# A nanobody against bacterial DOPA 4,5-dioxygenase

The target is bacterial DOPA 4,5-dioxygenase: MMKEDTINIVGFHAHIYFDADNRDAAARVREGLTQFEVQLGRWHDKPIGPHPQAMYQVAFLPDQFGKVVPWLMLNREGLDILIHPETGDDVADHTKHSLWLGEKLELNVEFLRPRTANASLRSIRAQGEGVTPE

The starting nanobody, numbered sequentially like the target: QVQLQESGGGLVQPGGSLRLSCAASGFNALLSLMSWVRQAPGEGREWVSFIRYATDQTYYADSVKGRFTIARDNVKNTLYLLMDSLKSDDTAVYYCAKADTYYEFDGLDYWGQGTQVTVSS

The two are predicted to dock like this:
């Protein structure tokens, strides 16, 4: 088994999961995250890709990890949060490399297979998901 | 304020080459997924290629794989699409776009105004 070097982590994502009942908590967490050097993604009010429920993504560089993650531990207001590195292996990053605050959700990792090696991602897209034009 | 400005389109003969550019500002590109999308006359939008800046992972639609290359210049904050072996089917307006995910086309947050590529037969 080859050991992975942490220098290969080029960034992190956090996914803040919510539903209709606690979207206001997700909004407060989102506002608090603006104190850090992060990039906040769109609100996804319905499941998207591998994510089983509504969420938004938070992206940050490794130097923010020690600020963002402890803050989320204290301020997530009961929301479930996936935190994962960016290593170039999306499946591994969302599975064996993942960190969960709260309940671990079951992800549909089939949406994460590399397109350069996996034609099935195109099949899922053709069924009305992904880069379907307007 | 996110700003995306495409350039480099034009008229070219089949088999020719073009390089499209997208000047980008107002966000941290290292935290973003950047994409090229095209729309042919009377057609819906088609995803062409994207790059995740953090990891340099690139992805291509099958229709352009082996012919197009997405690339970036971090000094100029510019995204490129290098198009070789152009076909008439490549005629379209090409858009640069920024997203946080690649799961769905509708996940693209910001779009440029587009640049026209015409491959005349």
């Amino acid at each position: 088994m080859m050991k992975e070097d942490t220098i290969n982590i080029v960034g992190f994502h956090a996914h803040i999961y919510f539903d209709a009942d606690n979207r206001d908590a997700a909004a407060r967490v989102r506002e608090g995250l603006t104190q850090f050097e992060v990039q906040l993604g769109r609100w996804h009010d319905k499941p998207i890709g591998p994510h089983p429920q509504a969420m938004y993504q938070v992206a940050f560089l490794p130097d923010q990890f020690g600020k963002v993650v402890p803050w989320l531990m204290l301020n997530r207001e009961g929301l479930d949060i996936l935190i994962h590195p960016e290593t170039g292996d999306d499946v591994a990053d969302h599975t064996k490399h993942s960190l969960w605050l709260g309940e671990k959700l079951e992800l549909n990792v089939e949406f994460l297979r590399p397109r350069t090696a996996n034609a099935s991602l195109r099949s899922i897209r053709a069924q009305g998901e992904g880069v379907t034009p307007e | 304020q996110v700003q995306l400005q495409e350039s480099g389109g034009g008229l070219v003969q089949p088999g020719g080459s073009l390089r499209l550019s997208c000047a980008a500002s107002g966000f941290n590109a290292l935290l973003s997924l950047m994409s090229w999308v095209r729309q042919a006359p009377g057609e819906g939008r088609e995803w062409v290629s994207f790059i995740r800046y953090a990891t340099d992972q690139t992805y291509y639609a099958d229709s352009v794989k082996g012919r197009f290359t997405i690339a970036r210049d971090n000094v100029k904050n510019t995204l490129y699409l290098l198009m070789d072996s152009l076909k008439s089917d490549d005629t379209a307006v090409y858009y640069c776009a920024k997203a946080d995910t690649y799961y769905e086309f509708d996940g693209l947050d910001y779009w440029g105004q587009g640049t026209q590529v015409t491959v005349s037969s």

All structures and outcomes here are predictions from a structural model, plausible but untested by experiment.

## CDR1, CDR2 and the edge of CDR3

The first design changes L to Y at position 31, in CDR1, and R to A at position 52, in CDR2. It is predicted to bind far worse than the starting nanobody, our incumbent. Binder L31 rests against target Q39, A59, F60 and L61, while binder R52 forms salt bridges with an acidic patch, target E86 and D90. Tyrosine may crowd the first site and alanine cannot pair with the second, but the variant has no reliable pose and the effects cannot be separated.

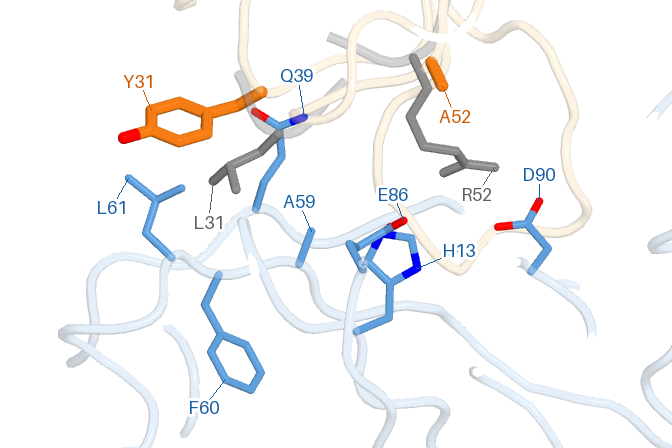
L to Y at position 31 and R to A at position 52 are overlaid on the incumbent's pose near target Q39, E86 and D90, with old side chains gray, new ones orange and target residues blue. Dashes in these pictures mark polar contacts in a single prediction; the text counts only contacts that most of the models share.

Changing L to G at position 31 and Y to A at position 59, in CDR2, presumably makes the binder far inferior to the incumbent. Both remove packing surface: the leucine's against target A59 to L61, and the tyrosine's against target P114. The model cannot place this variant with confidence, so lost packing is only a likely explanation.

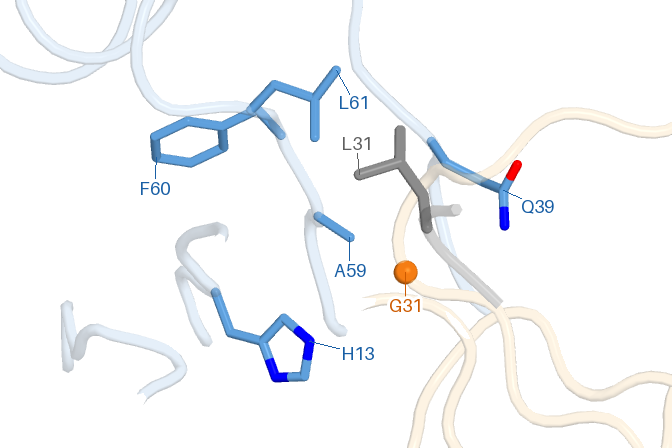
L to G at position 31 is overlaid on the incumbent's pose beside target Q39, A59, F60 and L61.

With G to N at position 107, in CDR3, the predicted grip neither tightens nor loosens, and the incumbent stays. The glycine only grazes target R42, whereas the asparagine lies against it and makes a hydrogen bond. The pose shifts, bringing binder F105 onto target L121 and I124 and taking binder R45 off target P133. Extra contacts need not add up to a better design.

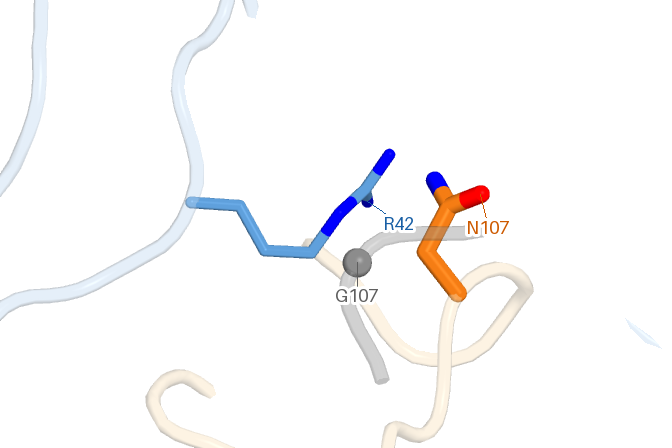
G to N at position 107 is shown beside target R42.

R to N at position 52, on its own, is a probable large impairment. Asparagine is short and neutral, so it cannot reproduce the arginine's salt bridges to target E86 and D90. No dependable pose emerges, but this single substitution suggests that charge, reach or both matter here.

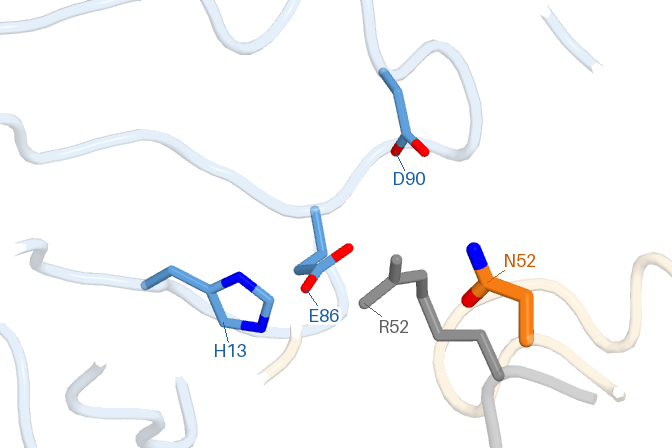
R to N at position 52 is overlaid on the incumbent's pose near target H13, E86 and D90.

The next design pairs F to Q at position 27, in CDR1, with Q to T at position 57, in CDR2, and is computed to be far worse. In the incumbent, binder Q57 hydrogen-bonds to the backbone of target G88, which threonine may be too short to reach. Binder F27 only brushes target Q39, though its ring could support the shape of CDR1. With the variant's placement uncertain, both ideas remain conjecture.

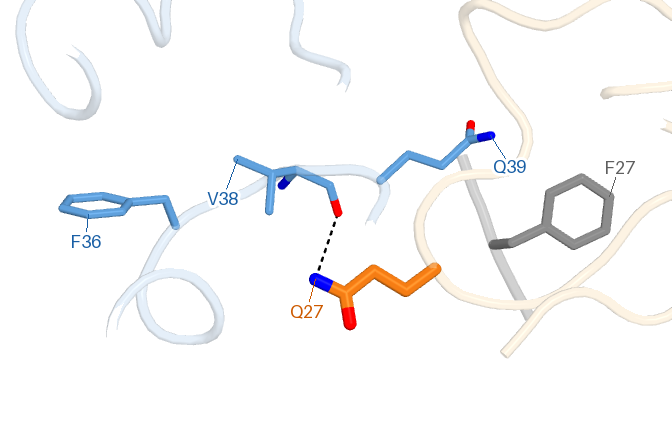
F to Q at position 27 is shown with target F36, V38 and Q39.

## The CDR3 aromatics and the acidic patch

For binding, Q to E at position 57 with Y to W at position 102, in CDR3, presumably leaves the binder on par with the incumbent, which is retained. The glutamate gives up the bond to target G88 and puts a negative charge near target D90. The tryptophan trades the tyrosine's hydrogen bond to D90 for packing against target L112 and L121 in a shifted pose. Better burial may be offsetting charge repulsion.

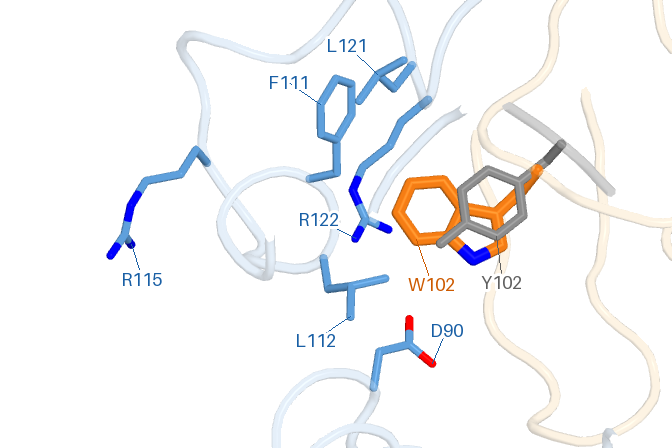
Y to W at position 102 is shown among target D90, F111, L112 and L121.

The modelled grip loosens with R to K at position 52 and F to R at position 105, in CDR3. Binder F105 lies against target V131, a nonpolar partner that should suit arginine poorly, and lysine alters the group offered to the acidic patch. No trustworthy pose shows which matters more.

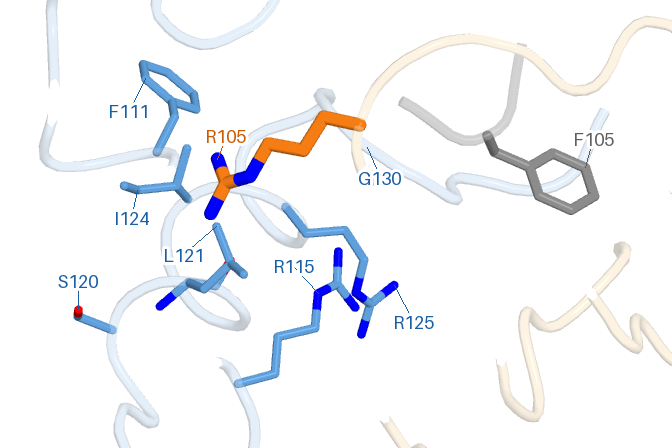
F to R at position 105 is overlaid on the incumbent's pose near target L121, I124 and R125.

R to K at position 52 alone is a probable impairment, again without a reliable pose. Lysine keeps the positive charge but lacks the longer reach and forked guanidinium group with which arginine engages target E86 and D90. The setback is smaller than with asparagine, which suggests that both charge and geometry count.

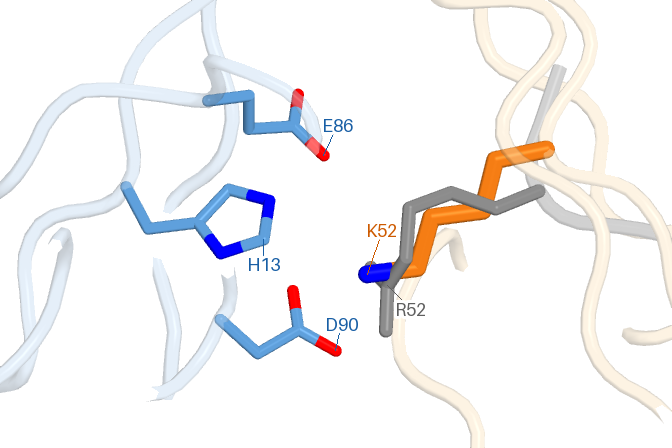
R to K at position 52 is shown with target H13, E86 and D90.

## The loops around target G88 and Q39

T to V at position 55 and T to K at position 58, both in CDR2, give a design predicted to be equivalent to the incumbent, so it is set aside. Valine resembles threonine in shape, preserving the packing against target E86 and G88 and adding T87 as the pose shifts. Neither residue at binder position 58 makes lasting contact with the target.

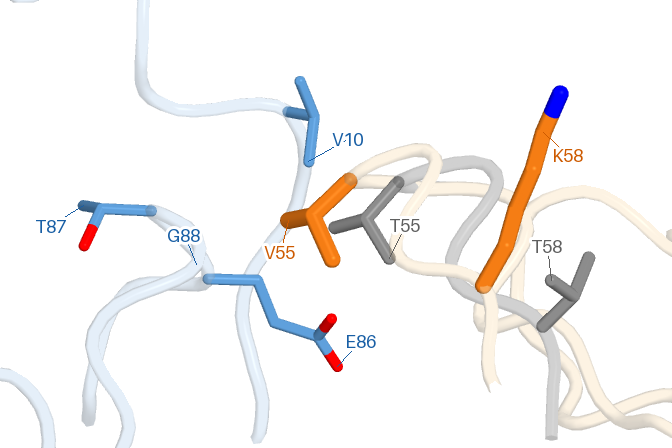
T to V at position 55 and T to K at position 58 are shown with target E86, T87 and G88.

Combining T to V at position 55 with L to P at position 108, in CDR3, presumably makes a superior binder, and this design becomes the incumbent. The valine again covers target E86 to G88. The proline just grazes target R42, where the leucine had no steady contact, so contacts explain little. Proline may restrain CDR3 in a useful shape, but it is not tested alone, and the gain belongs to the pair.

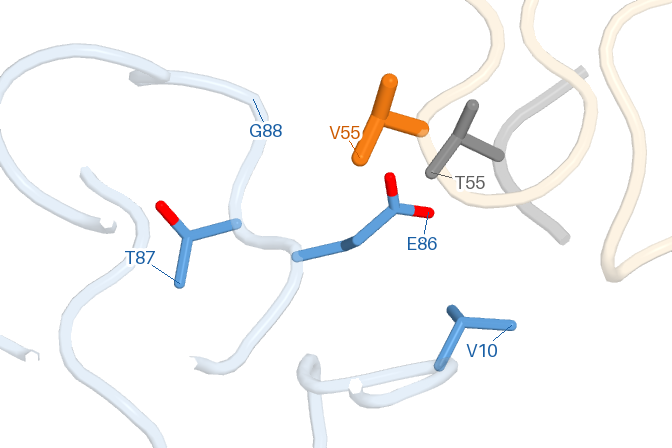
T to V at position 55 is shown beside target V10, E86, T87 and G88.

With N to V at position 28, in CDR1, the grip is expected to loosen. A backbone hydrogen bond to target Q39 gives way to simple packing. As the pose moves, binder S32 loses its hydrogen bond to Q39 and binder R52 its salt bridge to target E86. The branched valine may reshape the loop, with effects well beyond its own site.

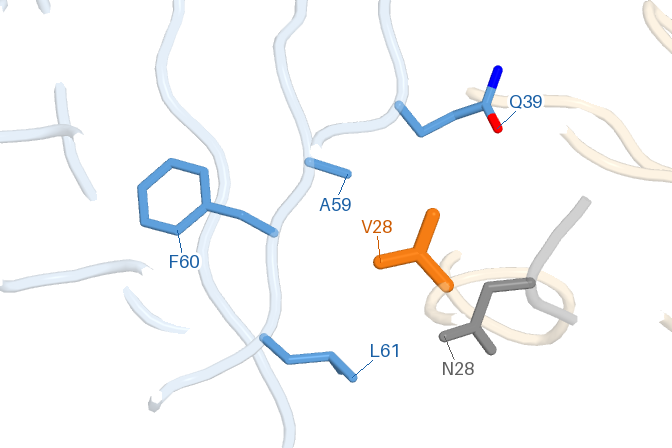
N to V at position 28 is shown near target Q39, A59, F60 and L61.

S to N at position 32, in CDR1, with T to S at position 101, in CDR3, is a probable wash, and neither is kept. Asparagine preserves the serine's hydrogen bond to target Q39, although binder N28 loses its own. Position 101 only skims target Q57 before and after. Modest polar replacements appear tolerable at both sites.

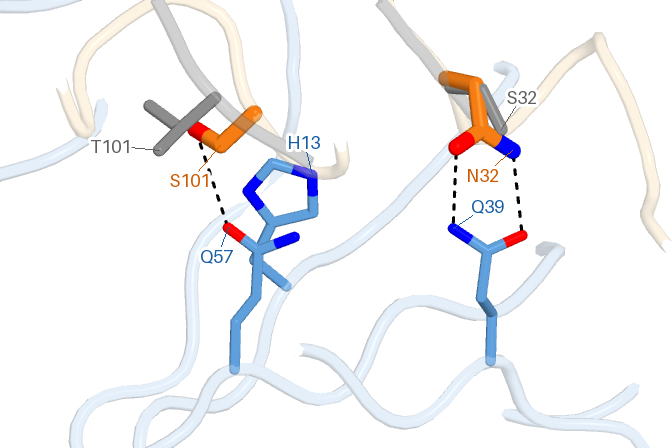
S to N at position 32 and T to S at position 101 are shown with target H13, Q39 and Q57.

## CDR3 and its neighbouring loops

G to N at position 107 returns, now alongside binder V55 and P108. It is predicted to bind better and joins the incumbent. Glycine and asparagine both make a backbone hydrogen bond to target R42 here, so the contacts do not explain the gain, though the pose shifts. Since this substitution was neutral earlier, its value seems to depend on context, perhaps the adjacent proline.

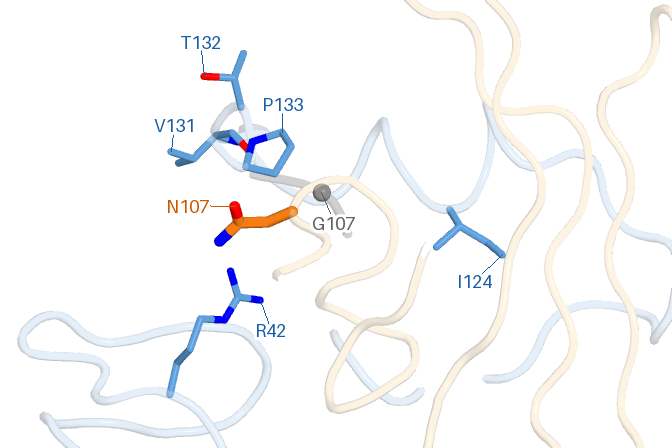
G to N at position 107 is shown with target R42, I124, V131, T132 and P133.

Y to K at position 59 with Y to Q at position 102 presumably yields a binder inferior to the incumbent. By now these tyrosines lie against target L121 and D90, respectively. The lysine meets target P133 instead, the glutamine hydrogen-bonds to D90, and hydrogen bonds to target Q39, G88 and H51 are lost elsewhere. Flexible polar side chains may seat the binder less well than broad rings.

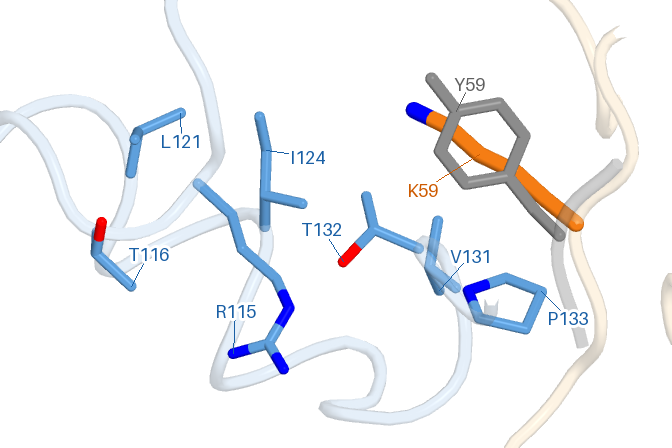
Y to K at position 59 is shown near target L121, I124 and P133.

With S to F at position 32, the computed grip loosens greatly. The ring presses against target Q39 and A59 but cannot replace the serine's hydrogen bond to Q39. Binder N28 and L31 also lose their backbone bonds to that residue. Given that asparagine was tolerated, a bulky nonpolar group probably pushes CDR1 out of place.

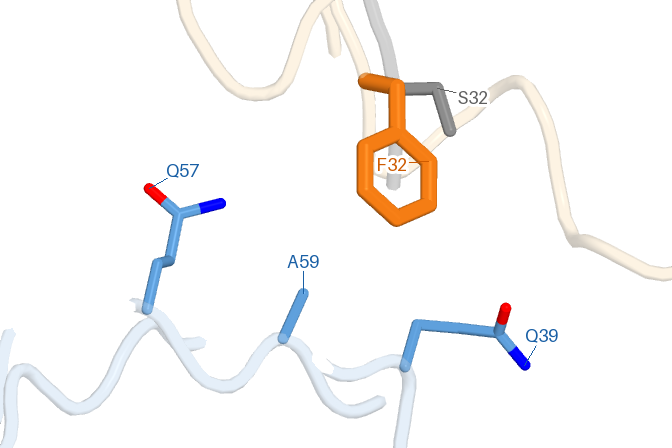
S to F at position 32 is shown beside target Q39, Q57 and A59.

Y to N at position 53, in CDR2, with Y to W at position 102 is a probable improvement, and both are kept. Binder Y53 had no stable partner on the target, whereas the asparagine hydrogen-bonds to target E86. Where binder Y102 simply leaned on target D90, the tryptophan hydrogen-bonds to it and packs against target F111 and A117, a mixed site that suits an indole. The shifted pose sacrifices binder L31's backbone bond to target Q39. Tryptophan brought no net gain when paired with binder E57, and neither substitution here can be credited alone.

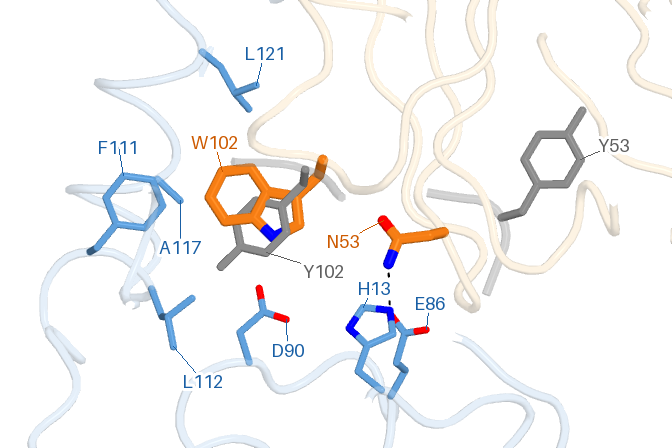
Y to W at position 102 and Y to N at position 53 are shown with target E86, D90, F111 and A117.

## The whole interface

The best design carries N53, V55, W102, N107 and P108, and is predicted to bind far better than the starting nanobody.

Its sequence is: QVQLQESGGGLVQPGGSLRLSCAASGFNALLSLMSWVRQAPGEGREWVSFIRNAVDQTYYADSVKGRFTIARDNVKNTLYLLMDSLKSDDTAVYYCAKADTWYEFDNPDYWGQGTQVTVSS

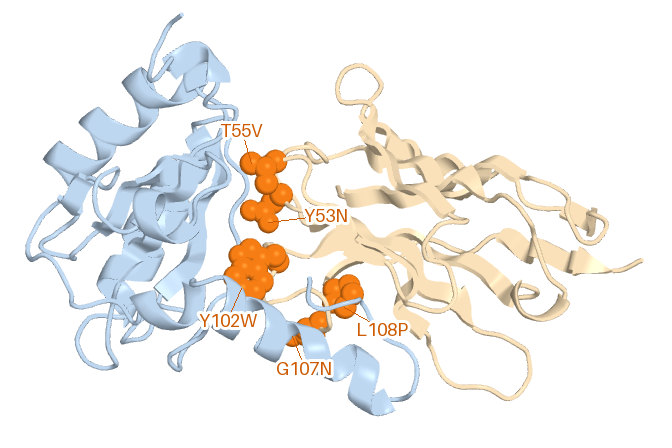
The final complex shows the target in pale blue and the binder in pale orange, with side chains that differ from the start as orange spheres.

The predictions favor a binder that meets target E86 and D90 with arginine at position 52, supported by hydrogen-bond donors at 53 and 102. They favor keeping glutamine at 57 for the backbone of target G88. Around target Q39, they favor binder N28, L31 and a small polar residue at 32. Aromatic side chains at 59, 102 and 105 cover the target's helical surface around F111, L121 and I124, while binder V55, P108 and N107 appear useful in combination.

The changes to avoid, on these predictions, are shortening or neutralizing binder R52, putting valine at 28 or a bulky ring at 32, and probably placing negative charge near target D90 or exchanging the contacting aromatics for flexible polar residues.